The starting design was a nanobody of 114 residues, set against several strands and neighbouring loops of the bacterial co-chaperonin GroES. All structures here were computer models, and every effect on binding was predicted from them rather than measured.

Target sequence: MATATKSDSTTNLKLKPLADRVVCQRDEAEETTAGGIVLPDSAKEKVNRARVIAVGPGKRDDNGTVHPLSVRPGDHVLLNKYGGDEFEVDALKYTIVKESDILAVIEN

Starting nanobody: QVQLVETGGGLVQPGGSLRLSCTASGFTLSTWPMTWYRQAPGKQRELVAVISYTGKRTNYTDSVRGRFTISRDNTKNMVYLQMNSLKPEDTAVYYCNVPFTDSWGQGTQVTVSS

Backbone model:
Amino acid sequence: MATATKSDSTTNLKLKPLADRVVCQRDEAEETTAGGIVLPDSAKEKVNRARVIAVGPGKRDDNGTVHPLSVRPGDHVLLNKYGGDEFEVDALKYTIVKESDILAVIEN
Amino acid sequence: QVQLVETGGGLVQPGGSLRLSCTASGFTLSTWPMTWYRQAPGKQRELVAVISYTGKRTNYTDSVRGRFTISRDNTKNMVYLQMNSLKPEDTAVYYCNVPFTDSWGQGTQVTVSS
């Protein structure tokens, strides 16, 4: 646990996903139950939809060919509900996943 | 690639209010989380406020909490920073930014002076 509540609160940190990894921000869950009870953040279920924020360059095969990802920044996607690793920057949550955890691109 | 444009700055007396706006060219802001920063002369750029892409989650640095409100209007592709109860310490150039990018506009100058 860090008390690295740090003066580095600037968000000029660059985060580039490697290989076939994708940084996403999940849609927010329902804040209340059907009965109107406000849920704390810890009780809210993850939703299975997210916005793609950043993508890696793609996997490189043994021949040196890079296989680009099938998603692009800005896409709205379906994710495995519990897939990926969560992290926070400036109190906003993000999820980093492998491309294989992305089930579909939602088209409008 | 992304070009962000901040507007709404100006000269205002202490206790006054300003509303800053953020737009982008060639880019739809409504699909992204957004951040406001500020930088006073001789100081490091510091976080002011953040907003999730849906607009439902926000956070603020302690020095502006309760005085500033970040918001977005996704139908107008705009992100705003409403600044109330302005103090001389709020004098800075204000920038909007998309998290995890290194794209910055010229910013908009806010000067709070009697």

Residues are numbered sequentially along each chain, not by an antibody scheme. In the binder's CDR1, Trp32 and Pro33 lay against target Ile53. CDR2 met a polar patch around target Gln25, Asp27 and Glu28. From CDR3, Phe100 rested among hydrophobic side chains and Asp102 formed a salt bridge with target Lys14. Each trial made swaps in the template, the best binder so far, and the contact partners named below belong to the target.

## Trial 1: positions 57 and 101

Tryptophan went in place of Arg57, which formed a salt bridge with target Asp41, and asparagine in place of Thr101, which grazed Asn12. Predicted binding was essentially unchanged, so the template stayed. Trp57 lay against target Ala91 and Leu92, and the Asn101 backbone hydrogen-bonded to Asn12. Losing the salt bridge and binder Tyr53's hold on target Gln25 may have offset these gains.

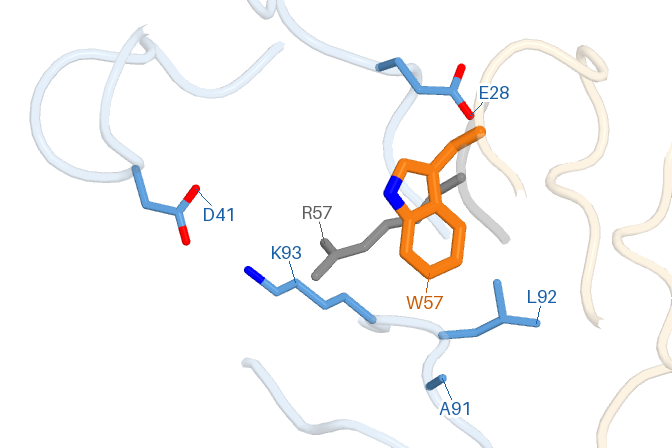
Tryptophan (orange) in place of Arg57 (gray), with target residues including Asp41, Ala91 and Leu92 in blue. Dashes in these pictures mark polar contacts in a single prediction; the description keeps to bonds found in a majority of the models.

## Trial 2: positions 31 and 100

This trial put phenylalanine in place of Thr31, which touched target Arg51, and glycine in place of Phe100, which touched Leu15, Ile53, Val89 and Tyr94. The pair was predicted to impair binding. No reliable pose emerged. Stripping a ring from a hydrophobic patch is a plausible cause, though neither swap was tested alone.

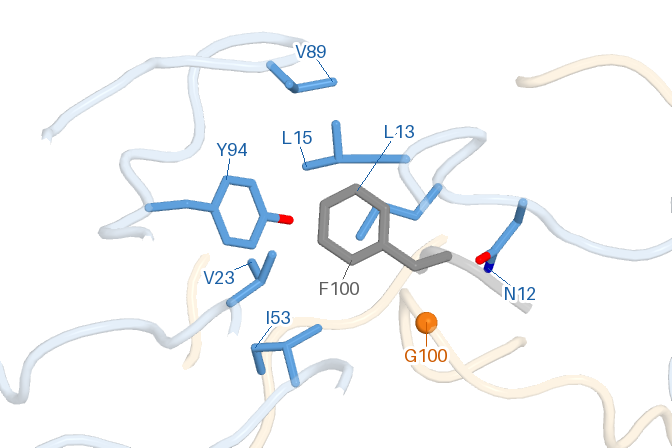
Glycine in place of Phe100, near target Leu15, Ile53, Val89 and Tyr94.

## Trial 3: positions 52 and 100

Tryptophan in place of Ser52, a hydrogen-bond partner of target Glu28, came with tyrosine in place of Phe100 on the hydrophobic patch. Modelled binding was impaired, and the binder's placement was uncertain. The indole may have crowded the interface, or the tyrosine hydroxyl may have been costly to bury.

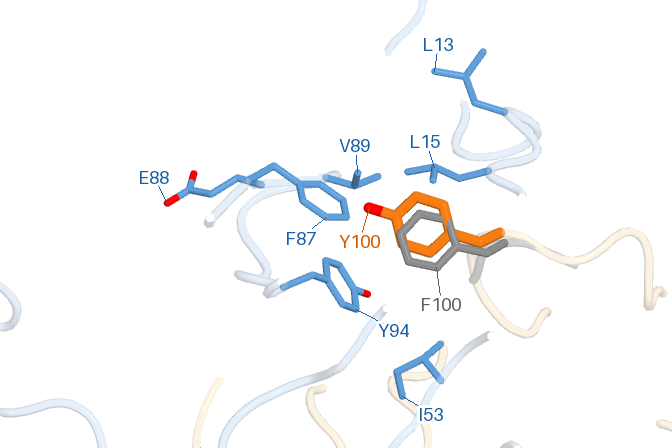
Tyrosine in place of Phe100, laid onto the template's pose among target Leu15, Ile53, Phe87 and Tyr94.

## Trial 4: positions 100 and 102

Next came tryptophan in place of Phe100, on the same patch, and tyrosine in place of Asp102, the partner of target Lys14. Predicted binding held level, and neither swap was kept. Trp100 touched target Leu15, Val23, Ile53, Ala54, Phe87 and Tyr94, while Tyr102 leaned on Lys14 and hydrogen-bonded to the Leu15 backbone. The patch apparently had room for a larger ring, whose contacts perhaps balanced the lost salt bridge.

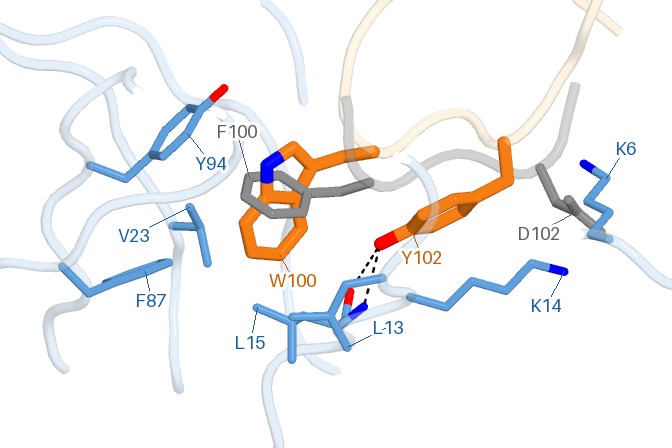
Tryptophan in place of Phe100 and tyrosine in place of Asp102, with target Lys14, Leu15, Val23 and Phe87.

## Trial 5: positions 57 and 101

Lysine went in place of Arg57, which paired with target Asp41, and glycine in place of Thr101, which brushed Asn12. The swaps were predicted to leave binding much as it was, and the template stood. Lys57 lay against target Glu28, and Gly101 had no lasting partner. Binder Lys56 left target Glu28 and binder Asp102 lost its salt bridge, suggesting that these charged contacts were dispensable or compensated.

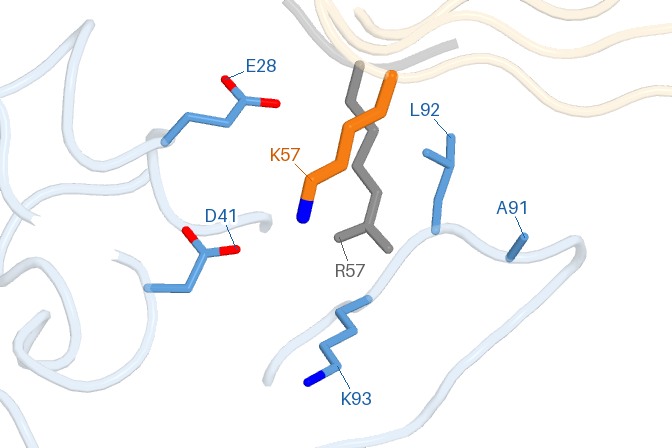
Lysine in place of Arg57, with target Glu28, Asp41 and Leu92.

## Trial 6: position 51

The only swap was valine in place of Ile51, which scarcely reached target Leu92. It made no clear difference to predicted binding and was not kept. The pose was uncertain, so contacts could not explain the result.

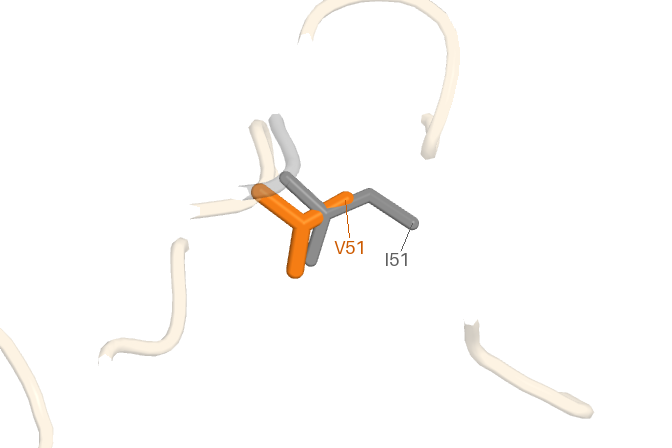
Valine in place of Ile51, with no target residue near enough to draw.

## Trial 7: position 32

Phenylalanine went in place of Trp32, which rested on target Ile53 and Pro73. This was predicted to improve binding, and the variant became the template. Phe32 kept both contacts and added target Gly74, while binder Phe100 gained target Val23. The smaller ring probably fitted this nonpolar surface more closely.

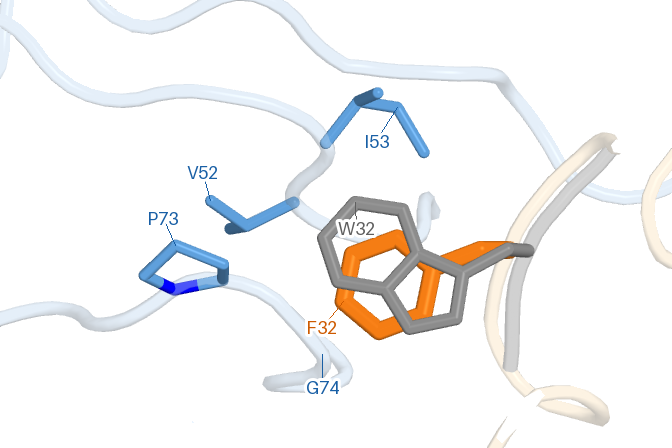
Phenylalanine in place of Trp32, beside target Val52, Ile53, Pro73 and Gly74.

## Trial 8: position 33

Serine was tried in place of Pro33, which sat against target Gln25, Ile53 and Tyr94. It was predicted to impair binding severely. No dependable pose was found. Proline offers a compact nonpolar ring and restrains the backbone, and losing either property could have mattered.

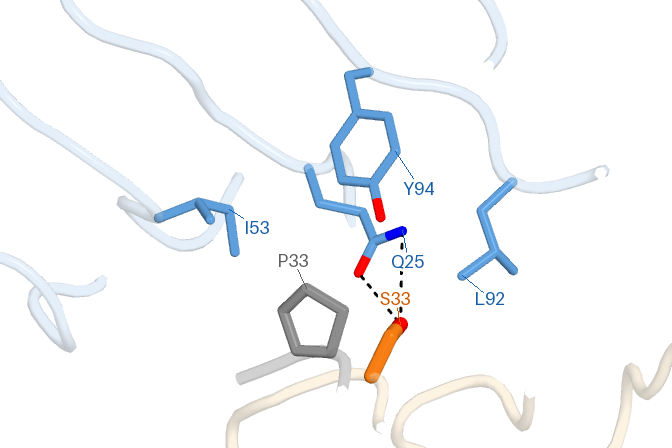
Serine in place of Pro33, near target Gln25, Ile53, Leu92 and Tyr94.

## Trial 9: positions 52 and 99

Glycine went in place of Ser52, now only grazing target Gln25, Glu28 and Leu92, and alanine in place of Pro99, which brushed Ile53 and Tyr94. Together they impaired predicted binding. Gly52 no longer reached target Glu28, nor Ala99 target Ile53. Binder Pro33 also lost target Gln25, and binder Phe100 lost target Phe87. Both swaps allow more backbone freedom, which may have loosened nearby packing.

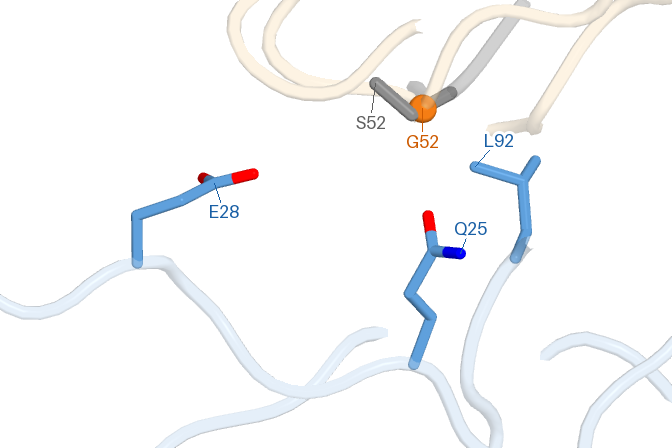
Glycine in place of Ser52, with target Gln25, Glu28 and Leu92.

## Trial 10: positions 33 and 53

Aspartate went in place of both Pro33 and Tyr53. The proline touched target Gln25, Ile53 and Tyr94, while the tyrosine hydrogen-bonded to Gln25 and Asp27 and lay against Arg51. Computed binding was greatly impaired, with no trustworthy pose. Losing the proline might have been enough, as in trial 8, and added negative charge near target Asp27 and Glu28 may have contributed.

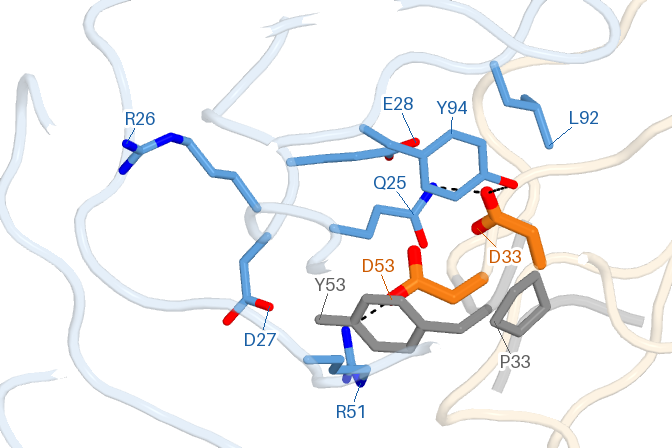
Aspartate in place of Pro33 and Tyr53, with target Gln25, Asp27, Glu28, Arg51 and Tyr94.

## Trial 11: positions 51 and 100

Proline in place of Ile51, in faint contact with target Leu92, accompanied leucine in place of Phe100, which touched Leu15, Val23, Ile53, Phe87, Val89 and Tyr94. The combination was predicted to impair binding sharply. The binder could not be placed reliably. Proline may have distorted the strand entering CDR2, or leucine may have covered the hydrophobic patch poorly.

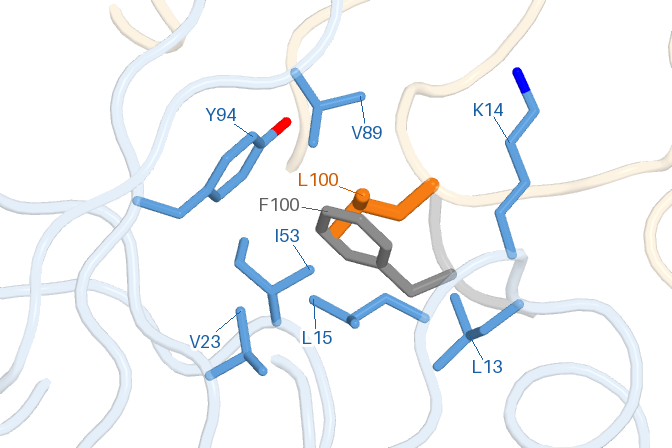
Leucine in place of Phe100, among target Leu15, Val23, Ile53 and Tyr94.

## Trial 12: positions 31 and 52

Proline went in place of Thr31, which touched target Arg51 and Gly74, and arginine in place of Ser52, which skimmed Gln25, Glu28 and Leu92. Predicted binding improved greatly, and both swaps entered the template. Pro31 kept the Gly74 contact, while Arg52 lay along target Gln25 and hydrogen-bonded to the Arg26 backbone. Binder Tyr53 traded its hydrogen bonds for one to the backbone of target Glu28, and binder Pro33 exchanged target Ile53 for Leu92. Arginine's reach and charge probably suited this acidic region, and proline may have stiffened CDR1, but their contributions were not separated.

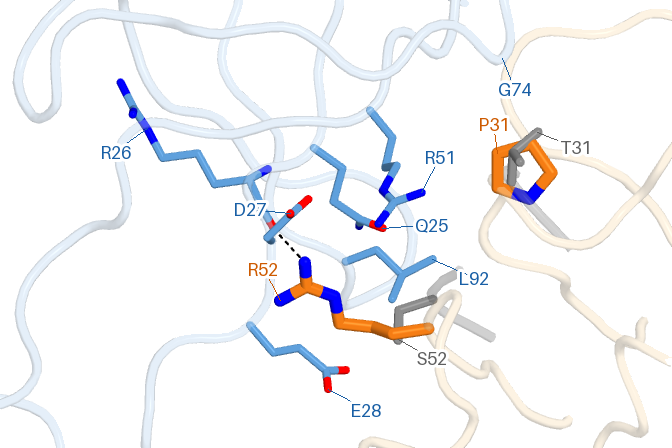
Arginine in place of Ser52 and proline in place of Thr31, with target Gln25, Arg26, Glu28 and Gly74.

## Trial 13: positions 33 and 56

This trial put isoleucine in place of Pro33, now against target Gln25, Leu92 and Tyr94, and leucine in place of Lys56, which just reached Glu28. Binding was predicted to be heavily impaired, and no convincing pose appeared. With trials 8 and 10, this suggested that proline's shape mattered more than hydrophobicity alone, although the second swap could have played a part.

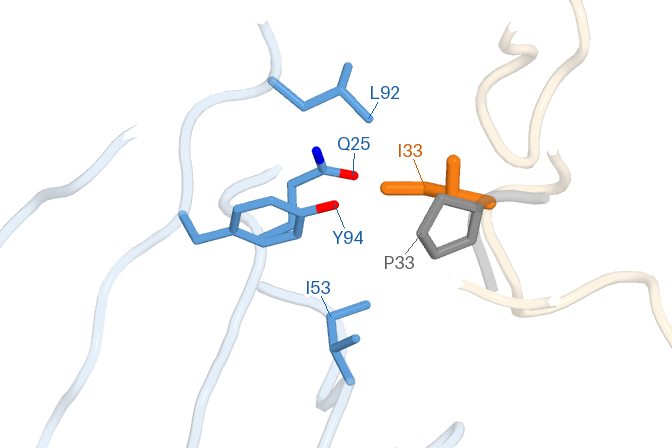
Isoleucine in place of Pro33, near target Gln25, Leu92 and Tyr94.

## Trial 14: positions 53 and 57

Histidine went in place of Tyr53, which contacted target Asp27, Glu28 and Arg51, and tyrosine in place of Arg57. That arginine now touched target Glu28 and paired with Glu31, but sat near the positive Lys44. The swaps were predicted to improve binding and were carried forward. His53 kept only Arg51, while Tyr57 rested on target Leu92 and hydrogen-bonded to the Ala91 backbone. Binder Arg52 gained packing against target Glu28 as binder Thr54 lost it. Relief of charge repulsion and the new tyrosine contacts may both have helped, though neither swap was isolated.

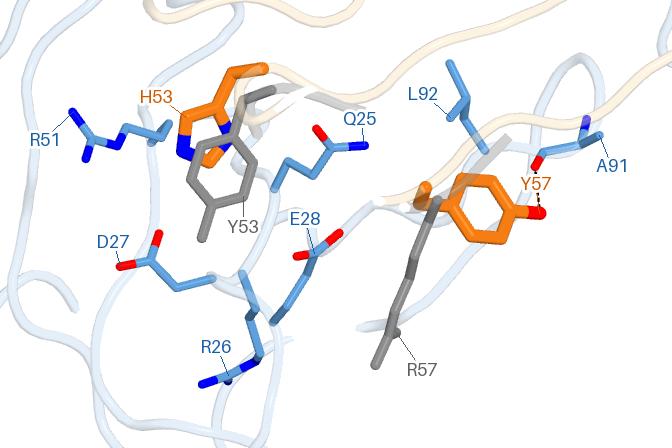
Tyrosine in place of Arg57 and histidine in place of Tyr53, with target Glu28, Arg51, Ala91 and Leu92.

## Trial 15: position 32

Isoleucine was tried in place of Phe32, which covered target Ile53, Pro73 and Gly74. This strongly impaired modelled binding. Ile32 retained only target Ile53, so a short, branched side chain apparently could not span the surface as either aromatic ring had.

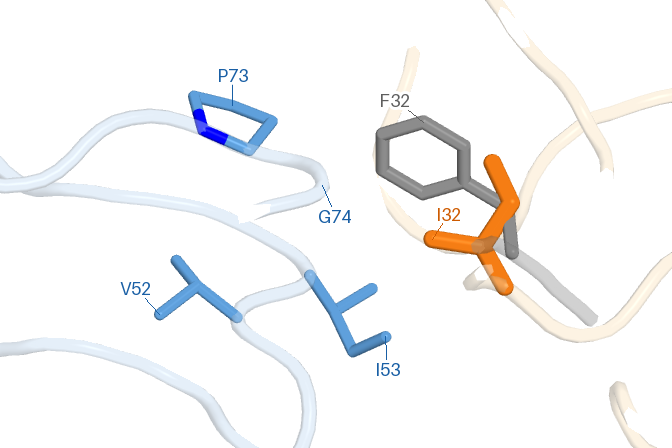
Isoleucine in place of Phe32, beside target Ile53, Pro73 and Gly74.

## Trial 16: positions 31 and 57

Lysine went in place of Pro31, which touched target Gly74, and phenylalanine in place of Tyr57, which engaged Leu92 and the Ala91 backbone. The pair was predicted to impair binding. Lys31 still met Gly74 and Phe57 still met Leu92, but the hydrogen bond was gone. Binder His53 also lost target Arg51, and binder Phe100 lost target Ala54. The missing hydroxyl, a more flexible CDR1, or both could have been responsible.

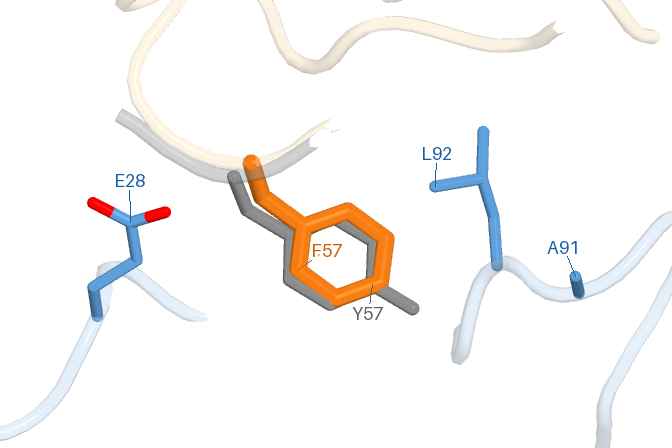
Phenylalanine in place of Tyr57, with target Glu28, Ala91 and Leu92.

## The resulting design

The best design overall came from trial 14: QVQLVETGGGLVQPGGSLRLSCTASGFTLSPFPMTWYRQAPGKQRELVAVIRHTGKYTNYTDSVRGRFTISRDNTKNMVYLQMNSLKPEDTAVYYCNVPFTDSWGQGTQVTVSS

It carried Pro31, Phe32, Arg52, His53 and Tyr57, which together were predicted to improve binding greatly over the start. Its interface was modelled with confidence.

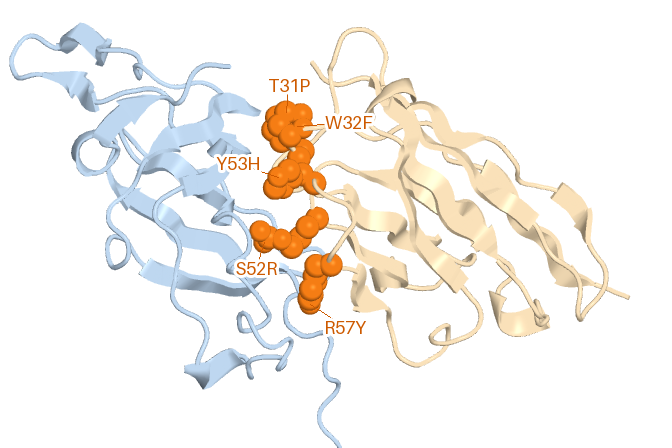
The whole final complex, with the target pale blue, the binder pale orange and the side chains changed from the start as orange spheres.

## What this target wants from a binder

The predictions favored a nonpolar core built on binder positions 32, 33 and 100. Phenylalanine did best at 32, across target Ile53, Pro73 and Gly74, and proline at 33, against target Gln25 and Leu92. Single swaps supported both preferences. Position 100 appeared to suit phenylalanine or tryptophan on the patch around target Leu15, Val23 and Tyr94, though this rested on paired swaps.

Around that core, the favored residues also arrived in pairs. Rigid Pro31 came with long, positive Arg52, which in the final model bonded to the backbone of target Arg26 and formed a salt bridge with Glu28. His53, against target Arg51, came with Tyr57, which offered a ring to target Leu92 and a hydrogen bond to Ala91. Binder positions 101 and 102 seemed more tolerant.

The predictions argued most clearly against replacing the binder's Pro33 or giving up the aromatic ring at 32. More tentatively, they disfavored glycine, leucine or tyrosine at 100, added loop flexibility, and negative charge facing target Asp27 and Glu28.